Antibody Fv substitutions at the surface of an Efquatrovirus transcriptional regulator

This site on a transcriptional regulator from an unclassified Efquatrovirus poses a problem of mixed chemistry. Acidic and basic side chains lie among aliphatic and aromatic ones across strands, loops and a helix, so a binder must cover nonpolar surface while accommodating both signs of charge. All structures and changes in binding described here are computed predictions, not measurements.

Target sequence: MHYKWTEKGTDSNKDYHFIMWHEEEYDDVVVRCTYGNGSIGSYSTQKIFSKGEERYIYDELDKMKERLYEWSHK

Starting Fv: VH: EVQLVESGGGLVKPGGSLRLSCAASGFTFDVYSDHWVRQAPGKGLEWVSSISSSFGSTYYADSVKGRFTISRDNSGNSLFLQMNSLRVEDTAVYYCARLTVSFLPGSVDRLLDNWGQGTLVTVSS VL: QSVLTQTPSASGTPGQRVTISCSGSRSILGKRSMYWFQQFPGAAPQLLIYRNDKRFSGVPARFSGSKSDTSASLAISGLRSEDEAHYYCAALLGFPSGVVFGGGTKVTVL

Binder residues are prefixed HC (heavy chain) or LC (light chain), and numbering is sequential along each chain. In the starting model, CDR-H2 meets target K47, F49, E53 and the helix. CDR-H3 reaches from target V30 and I48 to E23 and D28, and the light chain lies mainly against target E25 and Y26. Each mutant is made from and compared with the working design, the best so far, which is initially the starting Fv.

(1) After HC R110F, the binder is predicted to bind far more loosely. The CDR-H3 arginine forms salt bridges with target E23 and D28 and rests against Y26, whereas the mutant cannot be placed reliably. Phenylalanine cannot pair with carboxylates, which plausibly explains the loss. Arginine is retained.

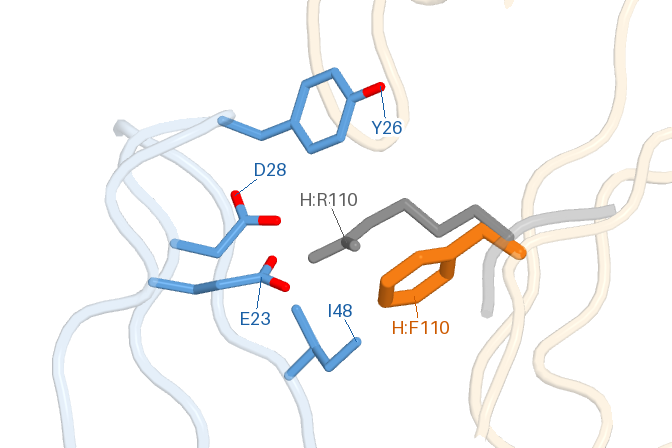
HC R110F overlaid on the earlier pose near target E23, Y26, D28 and I48, with the old side chain gray, the new one orange and target residues blue. Dashes in these pictures mark polar contacts in a single prediction; the discussion ignores those that don't recur across predictions.

(2) Calculations indicate that HC S57R/LC K31I strongly disfavors complex formation. HC S57 in CDR-H2 hydrogen-bonds to target E53, and LC K31 in CDR-L1 only grazes target E25. The mutant has no dependable binding geometry, so its contacts are unknown and neither substitution can be singled out. Both are dropped.

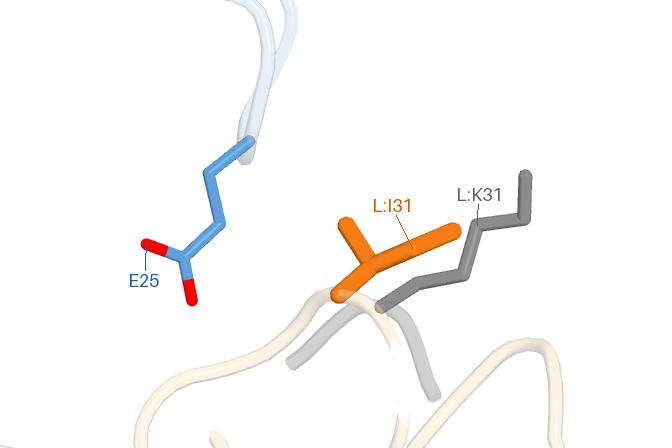
LC K31I overlaid on the earlier pose, beside target E25.

(3) Carrying LC L92W, the binder is predicted to roughly match the working design. The CDR-L3 tryptophan preserves leucine's packing against target Y26 and adds a backbone hydrogen bond to it, while HC Y32 engages target D28 and I48. Losses appear to offset these gains, as HC S54 releases target K47 and LC F95 releases target I48 and S50. Leucine stays.

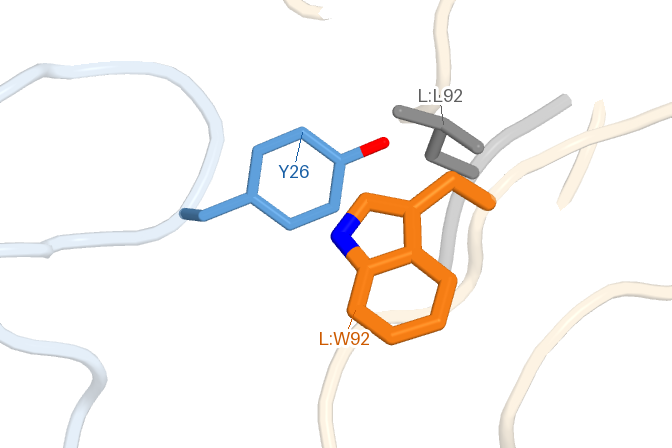
LC L92W beside target Y26.

(4) After HC V31D/G106L, binding is predicted to be tighter. In CDR-H1, valine only brushes target Q46 and K47, but aspartate lies against K47 and I48, forming a salt bridge with the lysine and a hydrogen bond to the I48 backbone. In CDR-H3, leucine replaces a glycine without lasting contacts, covers target H2, I19 and W21, and hydrogen-bonds to W21 through its backbone. HC P105 gains a backbone bond to target R32, although HC R110 loses its bridge to target E23. Charge pairing and nonpolar burial may both contribute, and this mutant becomes the working design.

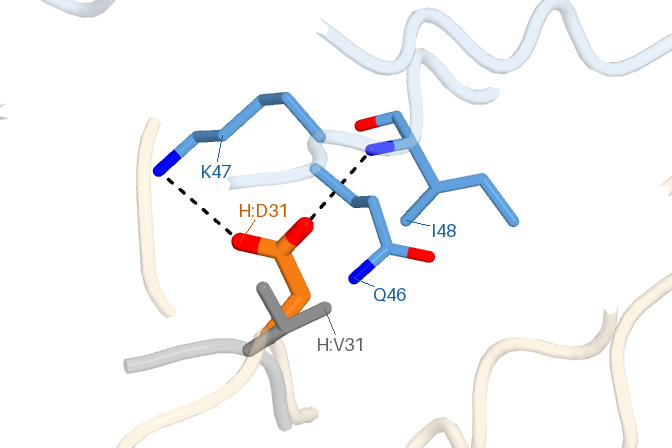
HC V31D with target Q46, K47 and I48.

(5) Calculations indicate that HC D31L/S57A disfavors association. Leucine still touches target K47 and I48 but lacks aspartate's salt bridge and hydrogen bond, and alanine gives up serine's bond to target E53. Either polar loss could be responsible, and neither substitution is kept.

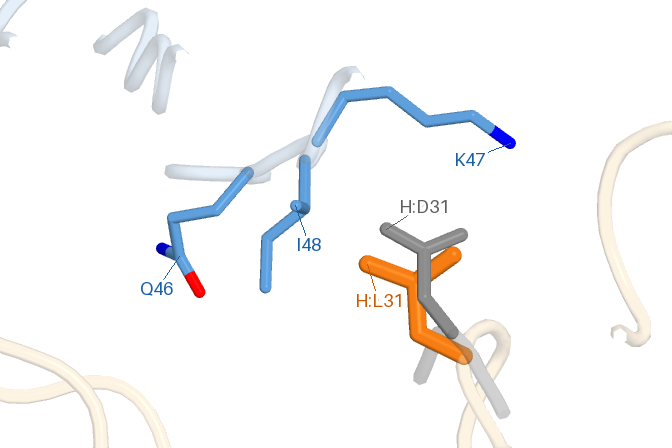
HC D31L with target Q46, K47 and I48.

(6) Carrying HC D31G, the binder forms a weaker predicted interaction than the working design. Glycine keeps none of aspartate's contacts with target K47 and I48, and HC V101 also leaves target I48. This single substitution supports a contribution from the aspartate itself, which is retained.

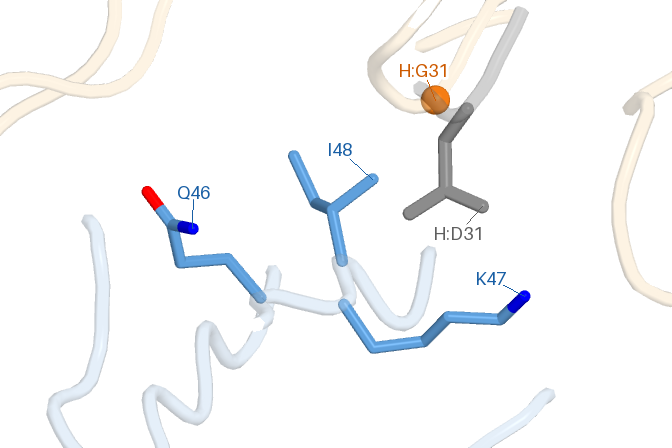
HC D31G with target Q46, K47 and I48.

(7) After HC F103Q/LC R32M, the binder is predicted to bind more loosely. The CDR-H3 phenylalanine covers target V30, Q46, K47 and I48. Glutamine keeps only Q46 among these and hydrogen-bonds to target R32 and S44. In CDR-L1, methionine loses arginine's bond to the target E25 backbone and its packing against Y26. The new polar contacts, including those of HC D30 with target T45 and Q46, apparently fail to compensate. The pair is discarded, with the share of each unresolved.

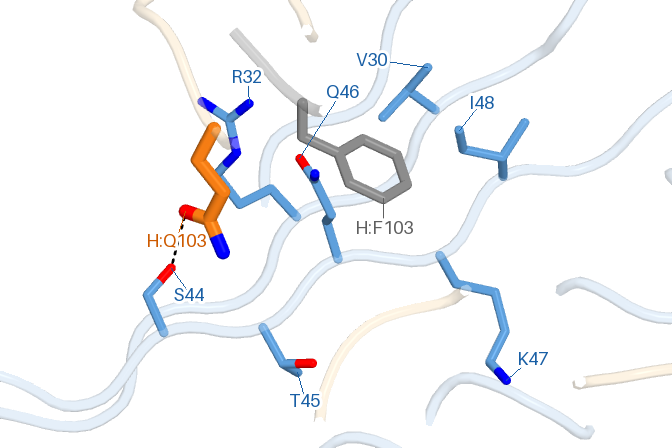
HC F103Q with target V30, R32 and S44 through I48.

(8) Calculations indicate that HC Y59H is about neutral. The CDR-H2 tyrosine makes only glancing contact with target K51, and histidine has no stable partner, so little seems to be at stake in this pose. Tyrosine stays.

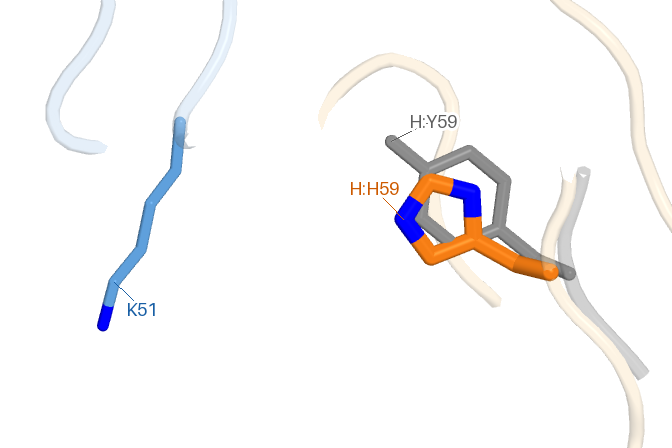
HC Y59H near target K51.

(9) Carrying HC L106F, the binder is expected to bind about as well as the working design. Phenylalanine covers target H2, I19 and W21 as leucine does, though without the backbone bond to W21. The patch appears to accept either hydrophobic side chain, and leucine is retained.

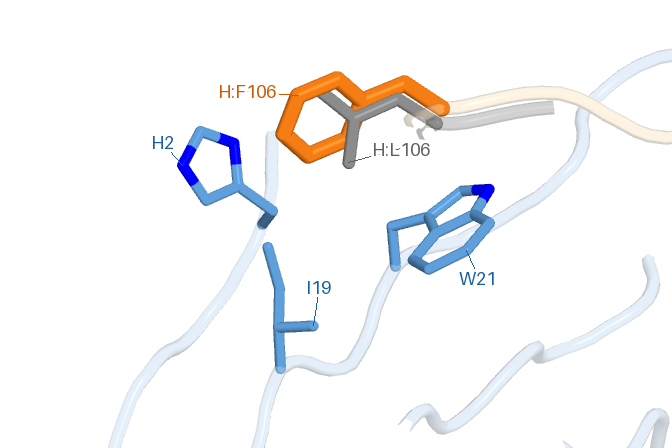
HC L106F with target H2, I19 and W21.

(10) After HC Y59D/LC R32K, the binder is expected to bind as before. Aspartate gives up tyrosine's marginal contact with target K51. Lysine, a hydrogen-bond donor like arginine, keeps the bond to the target E25 backbone but not the packing against Y26. HC R110 regains its bridge to target E23, perhaps balancing the lost packing. Neither substitution is adopted.

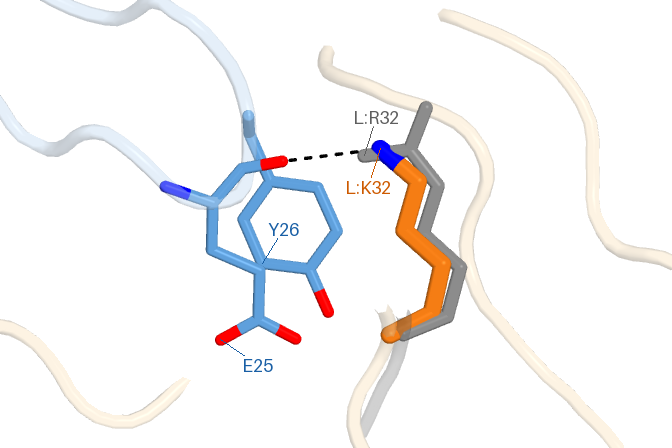
LC R32K with target E25 and Y26.

(11) Calculations indicate that HC L104V/R110K disfavors complex formation. Both CDR-H3 positions keep their contacts: valine bonds through its backbone to target R32, and lysine meets target Y26 and D28. The cost may be indirect, since HC P105 loses its bond to target R32, and LC R32 and LC F95 come away from target Y26. The two effects cannot be separated, and the pair is dropped.

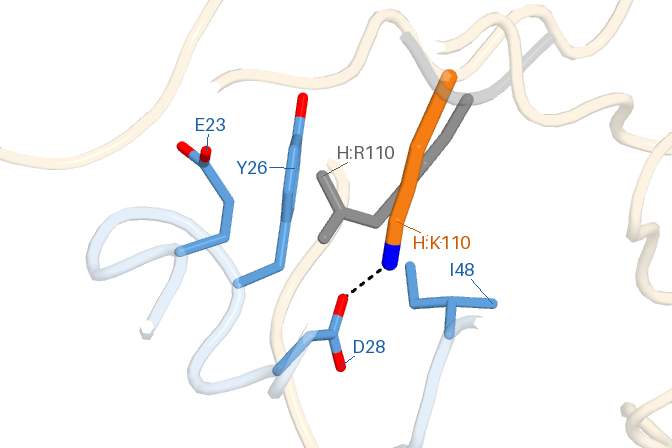
HC R110K with target E23, Y26, D28 and I48.

(12) Carrying HC S102R, the binder forms a stronger predicted interaction than the working design. Neither serine nor arginine at this CDR-H3 position contacts the target persistently, so contacts do not explain the gain. Longer-range electrostatics or a change in loop conformation could be involved. The substitution is carried forward.

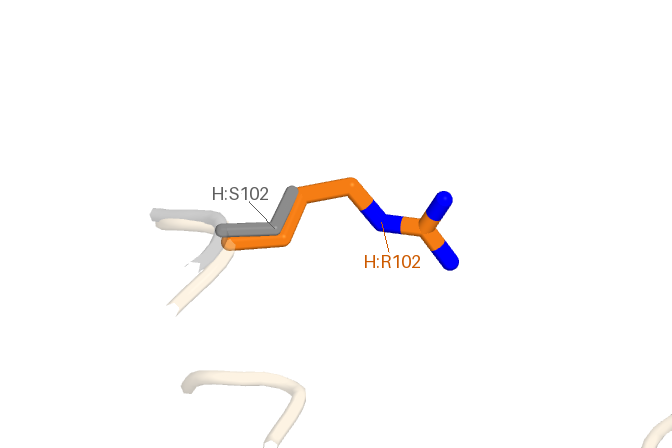
HC S102R, with no target residue near enough to draw.

(13) After HC L111F/LC P96N, the binder is predicted to bind more tightly. HC position 111 in CDR-H3 has no lasting target contact before or after, and LC position 96 in CDR-L3 still only skims target S50. Elsewhere, HC Y59 gains a hydrogen bond to the target K51 backbone and the HC V108 backbone gains one to target E23, while some packing against target Y26 and I48 is lost. This suggests that the loops settle differently, though neither substitution can be credited alone. Both enter the working design.

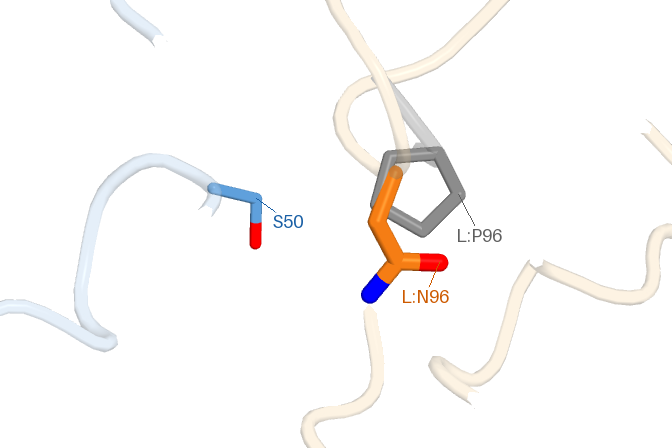
LC P96N near target S50.

(14) Calculations indicate that LC G98A is essentially neutral. Neither residue at this CDR-L3 position engages the target consistently, and the lost contact between HC F55 and target K47 seems to cost little. Glycine stays.

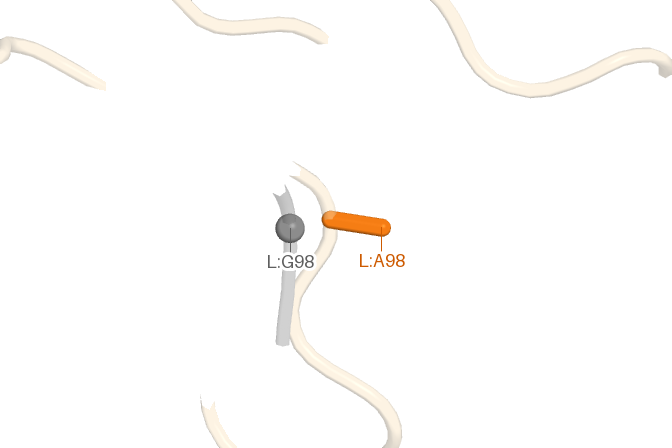
LC G98A, with no target residue near enough to draw.

(15) Carrying LC G94R, the binder is predicted to interact more weakly than the working design. The CDR-L3 glycine lightly touches target Y26 and D28, whereas arginine lies against target K51. LC N96 gains hydrogen bonds to target S50 and E53, and HC D31 loses packing against target I48. Repulsion by the lysine or loss of glycine's backbone freedom may outweigh the new bonds. Glycine is retained.

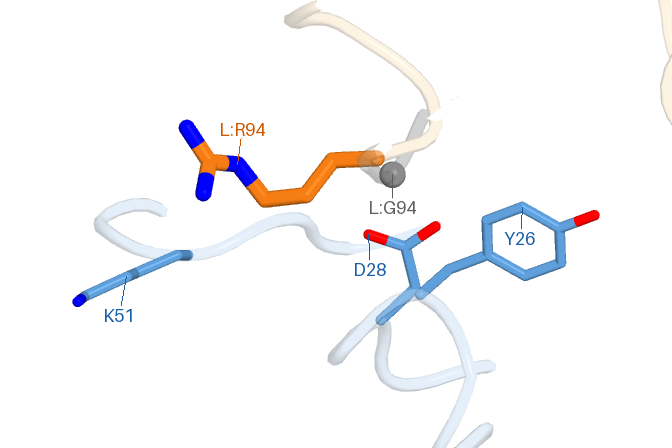
LC G94R with target Y26, D28 and K51.

(16) After HC F55W/LC R32K, computed binding is little changed. In CDR-H2, tryptophan covers target K47, F49, E53, Y56 and E60 just as phenylalanine does, and in CDR-L1 lysine preserves the bond to the target E25 backbone. The conserved chemistry fits the result, and neither substitution is adopted.

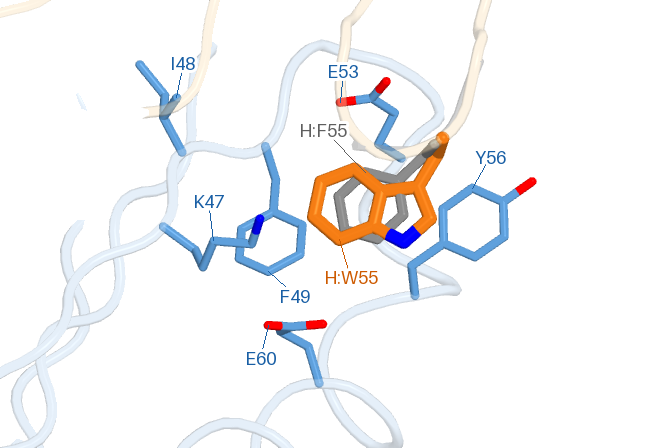
HC F55W with target K47, I48, F49, E53, Y56 and E60.

(17) Calculations indicate that LC S33V is about neutral toward complex formation. The CDR-L1 serine's hydrogen bonds to target E25 give way to packing against E25 and Y26. New salt bridges from LC K31 and LC R32 to target D27 may help even the exchange. Serine stays.

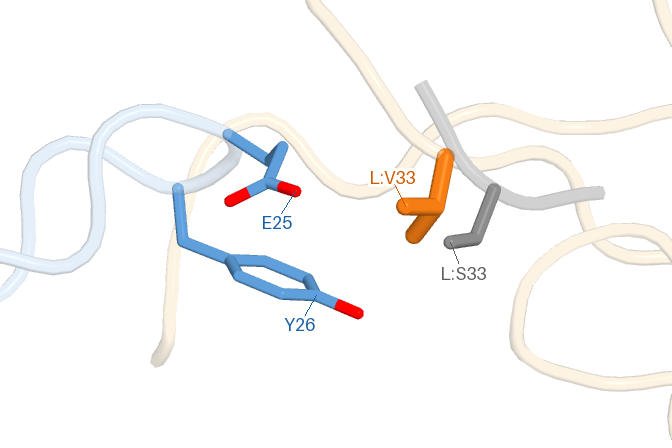
LC S33V with target E25 and Y26.

The best design is mutant 13, which carries HC V31D/S102R/G106L/L111F and LC P96N. Its interface is modelled with confidence, and its predicted binding is far better than that of the starting Fv.

Final Fv: VH: EVQLVESGGGLVKPGGSLRLSCAASGFTFDDYSDHWVRQAPGKGLEWVSSISSSFGSTYYADSVKGRFTISRDNSGNSLFLQMNSLRVEDTAVYYCARLTVRFLPLSVDRFLDNWGQGTLVTVSS VL: QSVLTQTPSASGTPGQRVTISCSGSRSILGKRSMYWFQQFPGAAPQLLIYRNDKRFSGVPARFSGSKSDTSASLAISGLRSEDEAHYYCAALLGFNSGVVFGGGTKVTVL

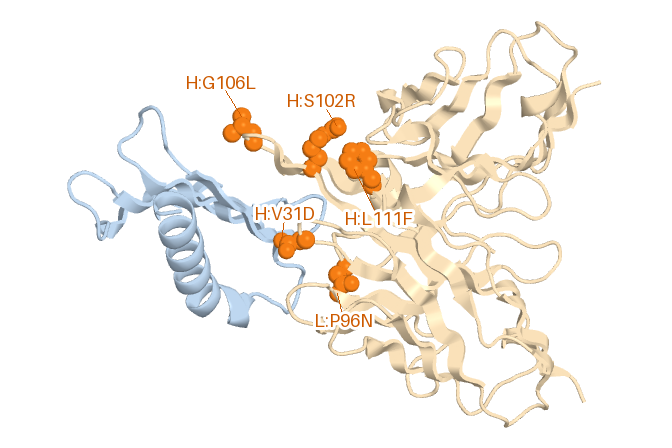
The final complex, with the target pale blue, the binder pale orange and side chains that differ from the start shown as orange spheres.

The predictions favor matched charges around aromatic packing: aspartate at HC 31 for target K47, arginine at HC 110 for target E23 and D28, phenylalanine at HC 103 over target V30 and I48, and phenylalanine or tryptophan at HC 55 against target F49 and the helix. Serines at HC 52, 54 and 57 supply hydrogen bonds to target E53 and K47, and arginine or lysine at LC 32 bonds to the target E25 backbone. Leucine and phenylalanine fare alike at HC 106, although that position is not among the final model's interface contacts. HC R102 and the HC F111/LC N96 pair are favored despite having little direct contact.

The predictions argue against removing the charge at HC 110 or HC 31 and against placing arginine at LC 94. With less certainty, because these changes occur only in pairs, they also discourage replacing HC S57, making HC 103 polar, or using lysine at HC 110.